Redesigning a minibinder for a cytochrome c oxidase copper chaperone

The target is the cytochrome c oxidase copper chaperone of Dendrobium catenatum.

Target sequence: MPGTPAISQTALTTEPDSNPKPKKNICCACPETRKLRDECIIEHGESACTKWIEAHKQCLRAEGFNVL

Starting binder: NQHGHLSSAARRALIARIERQMRSVERQRSSLARRIRRLEAAGLKSEADRAERRRLARQYVRGLNRHLELEDQLVQAMQQ

Co-folded model of the target and the binder:
């Protein structure tokens, strides 16, 4: 896995630590749950992947994002 | 004073733009879901059909991520 998302904190990424903490893009947050959700949905369809979808949303909420 | 504070007109315009983008993403995801279901119902008989399903599923997932981005932006815009 070449990159983790920007840590805005930020999450692990292939970039050096040029982002000094406070901002992260939601596209780059929670890379591990994002990957698990994405791979599950691609292989099995969204309805089979509710656990990973919710895990990713919970991780995003913990990072301060406003997801429903 | 414009330090992170929008006029009412600018805030309304921003919210409207985000809402248009969200509707567009929702329509695209719905279309992709229907196409995926059609391939699955046909049985995924060839490697070409399975590859096409995976291609559509990747697009579907990109739409999920884009929708999450827009949800966060919408809440932030409503707080301006």
């Amino acid at each position: 896995m070449p990159g983790t998302p920007a840590i805005s904190q930020t999450a692990l990424t292939t970039e050096p630590d040029s982002n000094p903490k406070p901002k992260k893009n939601i596209c780059c947050a929670c890379p591990e749950t994002r990957k698990l959700r994405d791979e599950c949905i691609i292989e099995h369809g969204e309805s089979a992947c509710t656990k990973w979808i919710e895990a990713h949303k919970q991780c995003l909420r913990a990072e301060g994002f406003n997801v429903l | 004073n414009q330090h992170g504070h929008l006029s009412s007109a600018a805030r309304r315009a921003l919210i409207a733009r985000i809402e248009r983008q969200m509707r567009s993403v929702e329509r695209q995801r719905s279309s992709l879901a229907r196409r995926i279901r059609r391939l699955e119902a046909a049985g995924l008989k060839s490697e070409a059909d399975r590859a096409e399903r995976r291609r559509l599923a990747r697009q579907y997932v990109r739409g999920l991520n884009r929708h999450l981005e827009l949800e966060d932006q919408l809440v932030q815009a409503m707080q301006q």

All structures and binding changes here are computational predictions, and none has been checked by measurement.

The first mutant combines L64Q and E71M in the binder's second helix, and the predicted effect is weaker binding than the starting design. L64 only grazes the target, whereas Q64 meets target R37 and hydrogen bonds to target E46. M71 still rests on target L68 but cannot make the glutamate's hydrogen bond to its backbone, a plausible cost. The starting design remains the baseline.

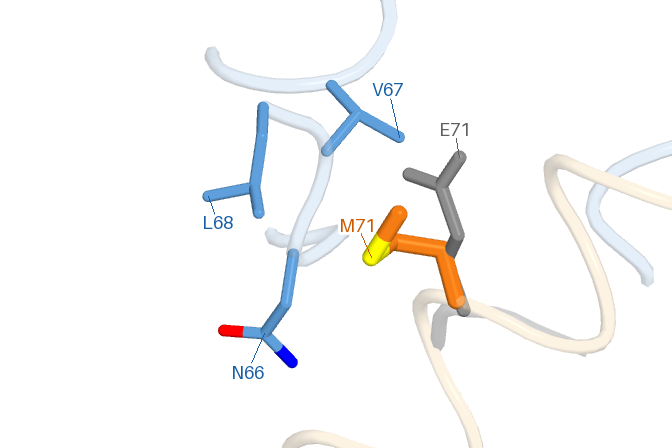
E71M near target N66, V67 and L68, with the old side chain gray, the new one orange and target residues blue. The close-ups each come from a single predicted structure, whose polar contacts are dashed; a bond that most other predictions lack is treated as absent in the text.

For the binder carrying R29K, E47R and L64M, association is predicted to be favored over the baseline. Flexible, nonpolar M64 settles against target I41 and I53, closing a gap that leucine leaves. Neither K29, in the first helix, nor R47, in the second, holds a steady contact here. Methionine is the likeliest contributor, though it is not isolated, and all three replacements enter the baseline.

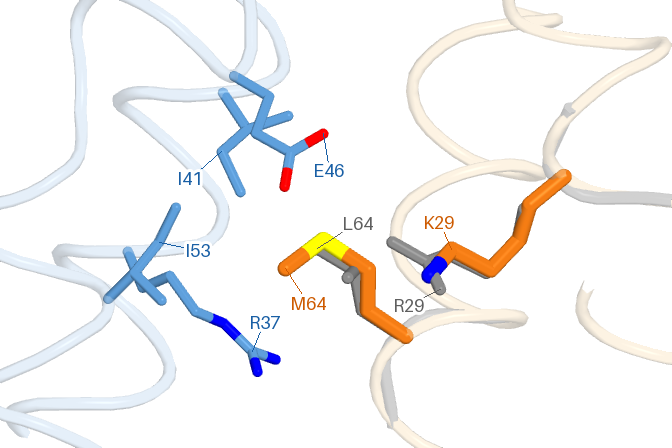
L64M and R29K with target R37, I41, E46 and I53, the old binder overlaid on the new pose.

With R54Y in place, the binder outperforms the baseline in the prediction. Both side chains lie against target I42, so the contacts alone do not explain the gain, but an aromatic ring may cover isoleucine better than a charged, mobile chain. Y54 is kept.

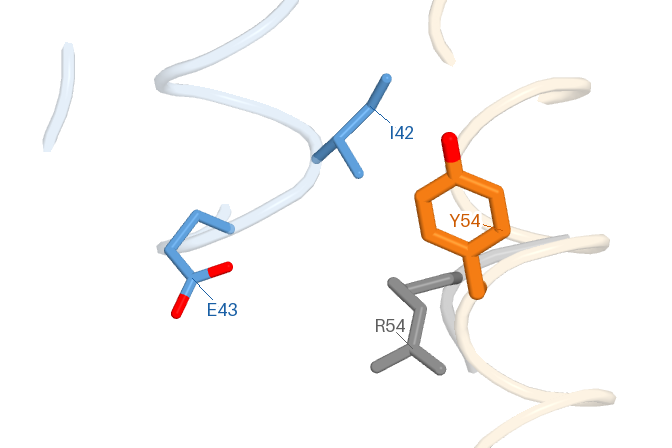
R54Y beside target I42 and E43.

The V61R mutant is a much weaker binder in the model. Binder V61 nestles among target D38, I41 and I42, while arginine retains only D38, and binder Y54 also loses I42. New contacts farther along the helix do not compensate. A long, charged side chain apparently disrupts this largely nonpolar patch, so valine stays.

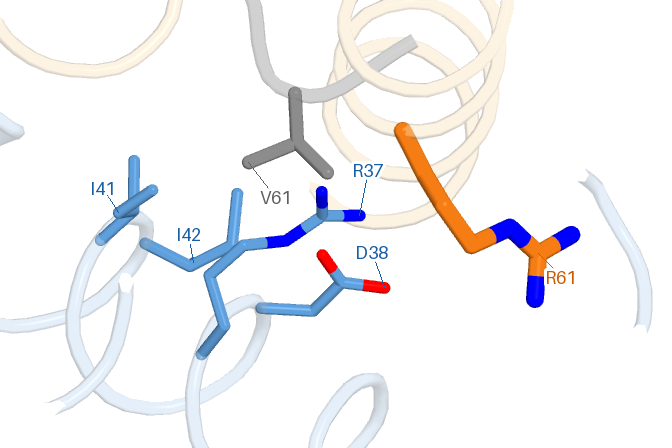
V61R with target R37, D38, I41 and I42.

Predicted affinity following N65W and E71K turns out far lower. Tryptophan gives up the asparagine's hydrogen bond to target R37, instead lying against target R34 and D38 and hydrogen bonding to the latter. K71 loses the backbone bond to target L68 and scarcely reaches it. Binder M64 and L68 also shed contacts. Either replacement could be responsible, and both are dropped.

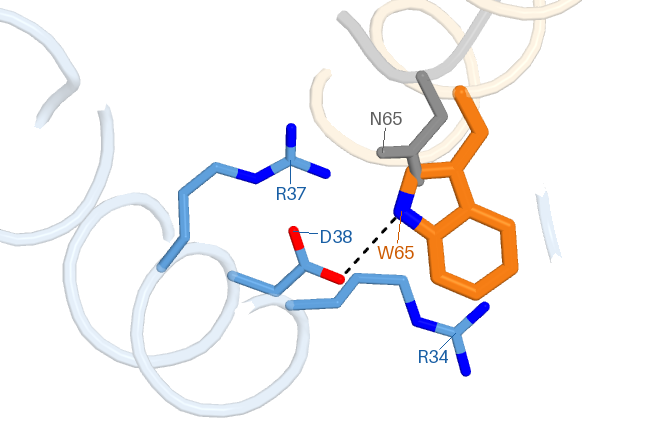
N65W with target R34, R37 and D38.

The expected effect of M64R, E69Q and D72N is much weaker binding. R64 forms a salt bridge with target E46, but leaves I41 and brings positive charge close to target R37 and K57. Q69 touches target I26 as glutamate does. Binder D72 contacts target F65 and bonds to both the side chain and backbone of target N66, while N72 retains only a backbone bond. Repulsion and a loosened grip on this loop may both contribute. The baseline stands.

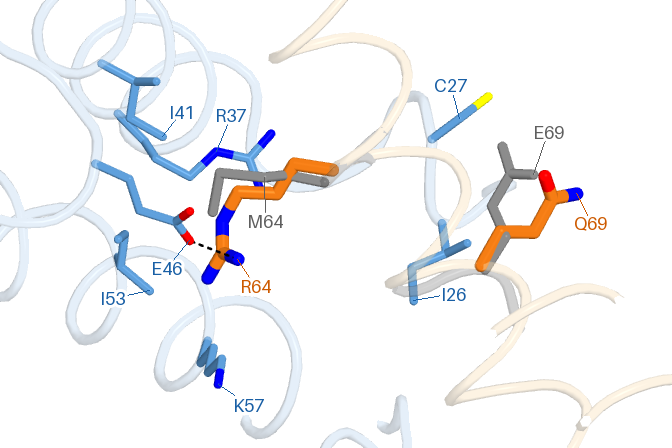
M64R and E69Q with target I26, R37, I41, E46, I53 and K57.

For the binder carrying L68A and V75S, modelled association is disfavored relative to the baseline. Binder L68 leans on target V67, which the short alanine hardly reaches. S75 stays against target N66, although binder D72 loses a hydrogen bond there. Lost nonpolar bulk at position 68 is a reasonable explanation, and neither replacement is kept.

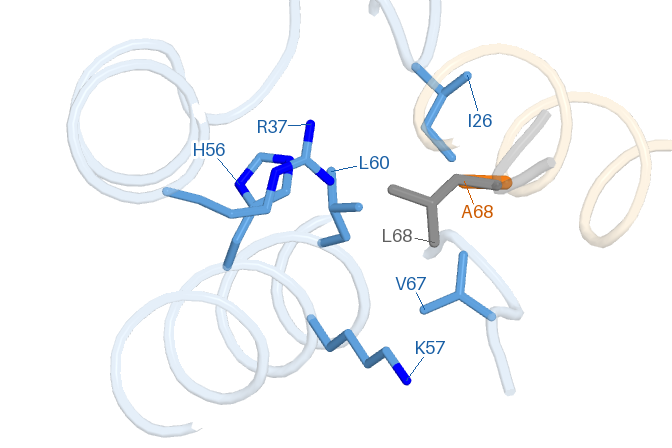
L68A with target I26, R37, K57, L60 and V67.

With E69R in place, the binder roughly matches the baseline in the prediction. Arginine touches target I26 just as glutamate does. Tolerance of a charge reversal suggests that this contact relies on the side chain's carbon stem more than its tip. The baseline keeps E69.

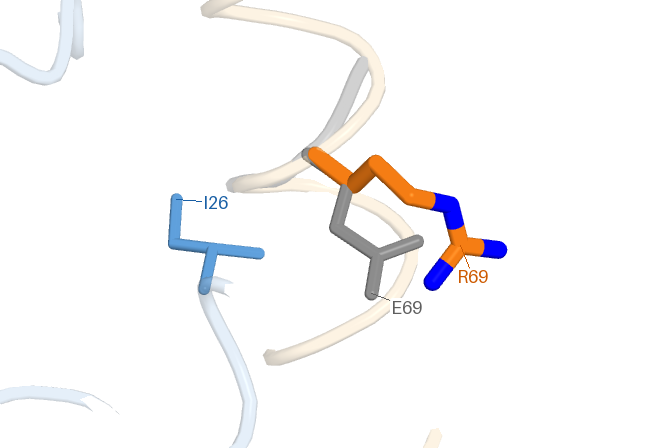
E69R beside target I26, the old binder overlaid on the new pose.

The L68M mutant is computed to be a weaker binder than the baseline. Methionine keeps target V67 and adds target K57, but binder D72 loses contact with target F65. Leucine's branched shape may seat this end of the helix better despite methionine's longer reach, and it is retained.

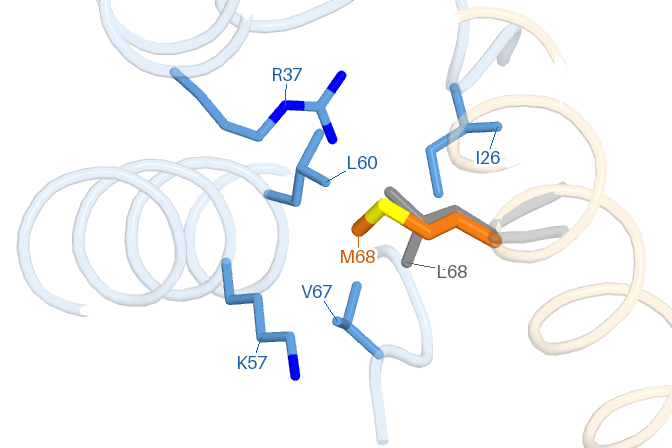
L68M with target I26, K57, L60 and V67, the old binder overlaid on the new pose.

Computed affinity following M64R, L68F and E69I is far lower. R64 again pairs with target E46 while crowding the like charge of target R37. F68 trades target V67 for I26, and I69 shifts from I26 to target C27. Binder E71 and D72 both lose hydrogen bonds to the target's terminal loop, suggesting that the combination unseats this end of the interface. It is set aside.

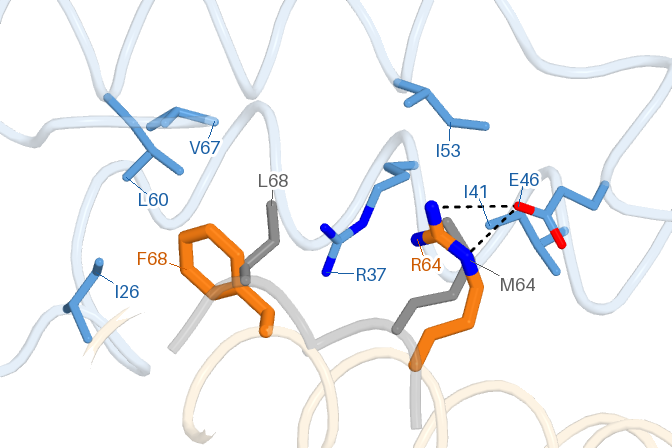
M64R and L68F with target I26, R37, I41, E46, L60 and V67.

The predicted effect of N65D and E69I is stronger binding. Aspartate turns the hydrogen bond with target R37 into a salt bridge, and I69 offers target I26 a wholly nonpolar partner. Binder R62 gains a salt bridge with target D38, albeit near the positive target R34 and R37, while binder D72 loses a backbone bond. Charge pairing at R37 is an appealing but unisolated explanation. Both replacements join the baseline.

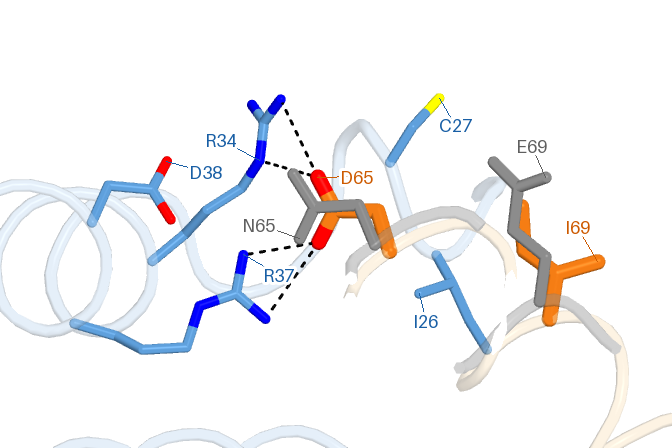
N65D and E69I with target I26, C27, R34, R37 and D38.

For the binder carrying Y54I, Y60H and V75S, predicted association is on par with the baseline. I54 only brushes target I42, and H60 keeps the hydrogen bond to target E46 but loses tyrosine's contact with I41. S75 leaves target L68 and bonds to the backbone of target N66, while binder R53 gains a bond to the backbone of target E43. Polar gains may offset the lost packing. The baseline is unchanged.

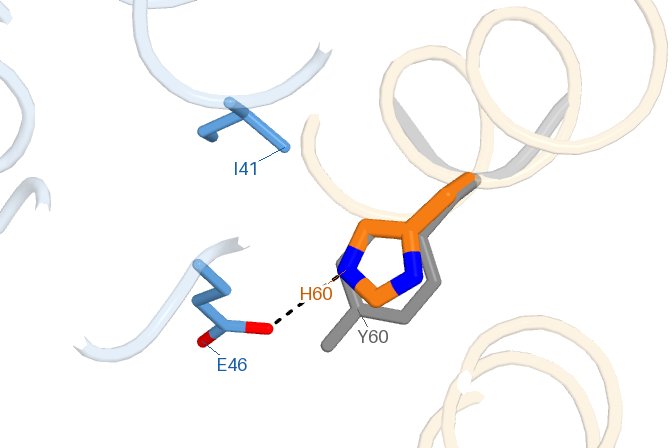
Y60H with target I41 and E46.

With S30R, V61T and I69E in place, the binder is expected to perform about as well as the baseline. Position 30 has no lasting target contact either way. Threonine, shaped much like valine, keeps target D38 and I41, while binder R58 takes up the lost contact with I42. E69 only skims target I26. This hints that D65 matters more than I69 in the earlier gain, though the accompanying replacements blur the comparison. None is adopted.

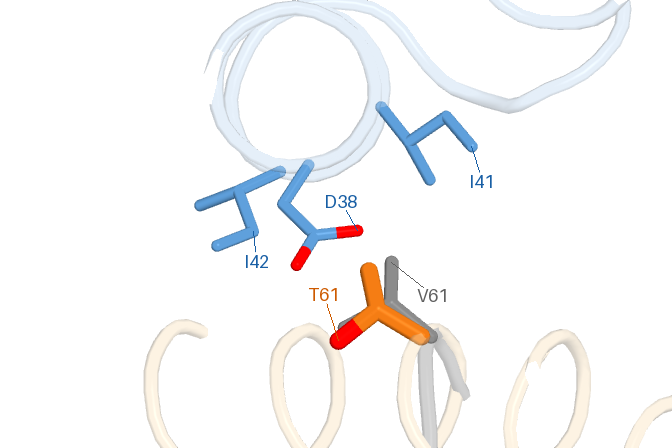
V61T with target D38, I41 and I42.

The mutant with M64F and E71V is a far weaker binder in the model. Phenylalanine keeps methionine's contacts with target R37, I41 and I53 and adds E46, though a rigid ring may fit less comfortably. V71 touches target L68 without bonding to its backbone. That bond is also missing with M71 and K71, which points to the glutamate without isolating it. Both replacements are discarded.

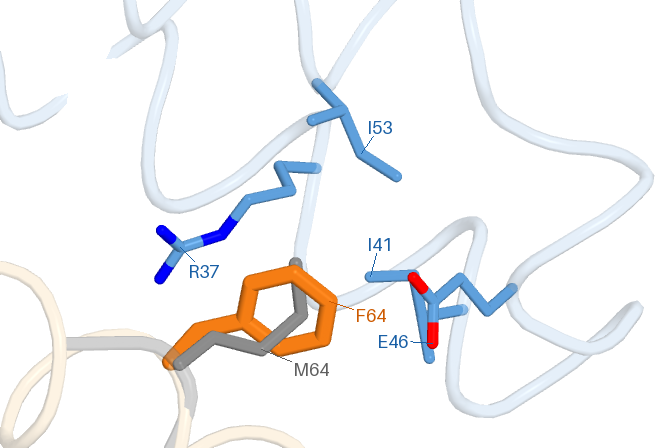
M64F with target R37, I41, E46 and I53.

Modelled affinity following L68K comes out lower. In the current baseline, binder L68 touches target I26, K57 and V67. Lysine reaches the same residues but places its charge beside K57, and repulsion probably contributes. Salt bridges from binder K29 to target E46 and binder R62 to target D38 also disappear. Leucine stays.

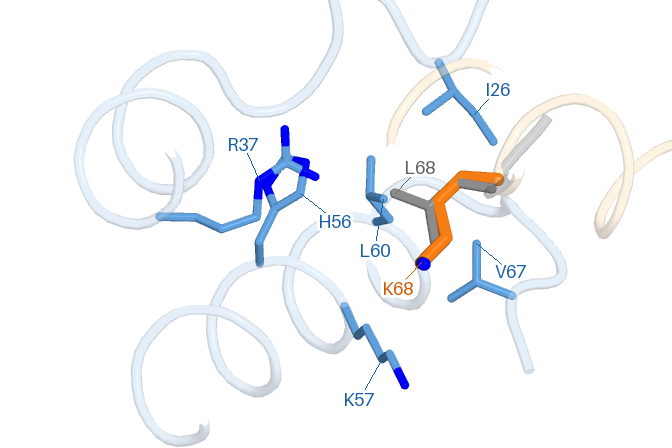
L68K with target I26, R37, K57, L60 and V67.

The computed effect of A57M, R58V and V61H is weaker binding. M57 extends from target I42 to I41, V58 gives up a faint contact with I42, and H61 keeps all of valine's partners. However, binder Y60 loses target I41 and binder K29 loses its salt bridge. The larger side chains at 57 and 61 may crowd their neighbors, and the baseline is retained.

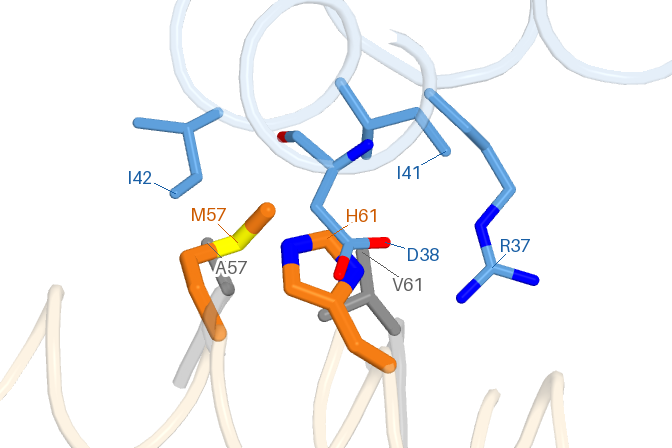
V61H and A57M with target R37, D38, I41 and I42.

For the binder carrying D65W and L68I, predicted association is disfavored relative to the baseline. Tryptophan spreads across target I26, C27, R34, H56 and L60 but forfeits the salt bridge to R37. I68 makes only glancing contacts, and the K29 salt bridge on the binder's first helix is again lost. Broader coverage apparently fails to repay these losses, so neither replacement is kept.

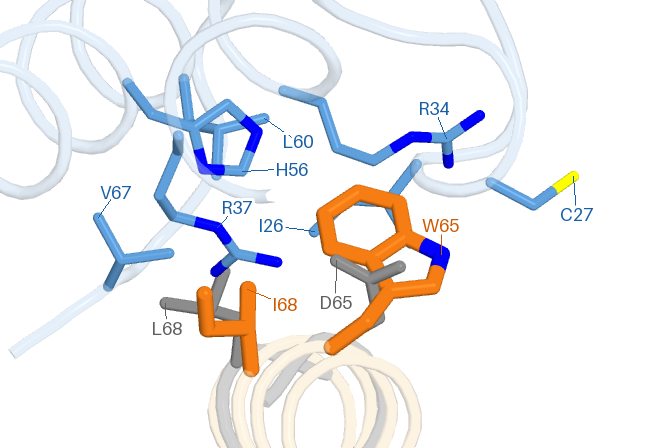
D65W and L68I with target I26, C27, R34, R37, H56, L60 and V67.

The best design carries R29K, E47R, R54Y, L64M, N65D and E69I. It has a confidently modelled interface and is predicted to bind far better than the starting design.

Final binder: NQHGHLSSAARRALIARIERQMRSVERQKSSLARRIRRLEAAGLKSRADRAERYRLARQYVRGMDRHLILEDQLVQAMQQ

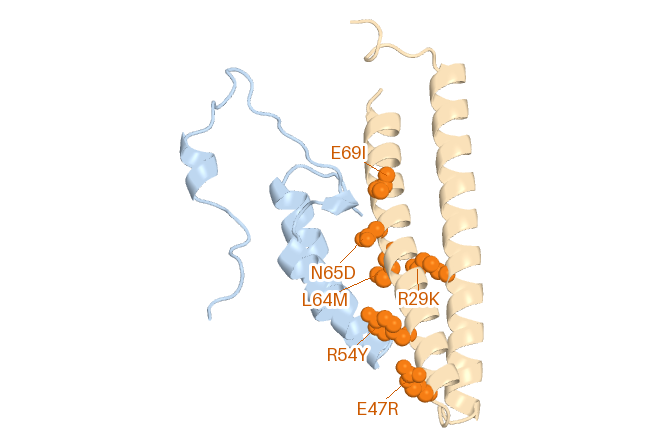
The final complex, with the target pale blue, the binder pale orange and side chains that differ from the start as orange spheres.

The predictions favor a binder that lays its second helix across the target's nonpolar I41, I42 and I53. On the binder, that means tyrosine at 54, alanine at 57, a compact branched residue at 61 and methionine at 64. Leucine at 68, against target I26, K57 and V67, fares better than every alternative tried.

Around this core, the models favor matched polar partners: binder D65 for target R37, R62 for target D38, and Y60 and K29 for target E46. Binder E71 and D72 hold the target's terminal loop through hydrogen bonds to L68 and N66. Support for these residues comes from contacts and combined replacements, so their individual contributions are uncertain. Binder position 69 accepts either charge, and 60 and 75 show some latitude.

The clearest replacements to avoid are arginine at 61 and lysine or methionine at 68. Mutants with arginine or phenylalanine at 64, tryptophan at 65, or no glutamate at 71 also fare poorly, always alongside other changes. Overall, the predictions favor snug fit and complementary charge over added bulk.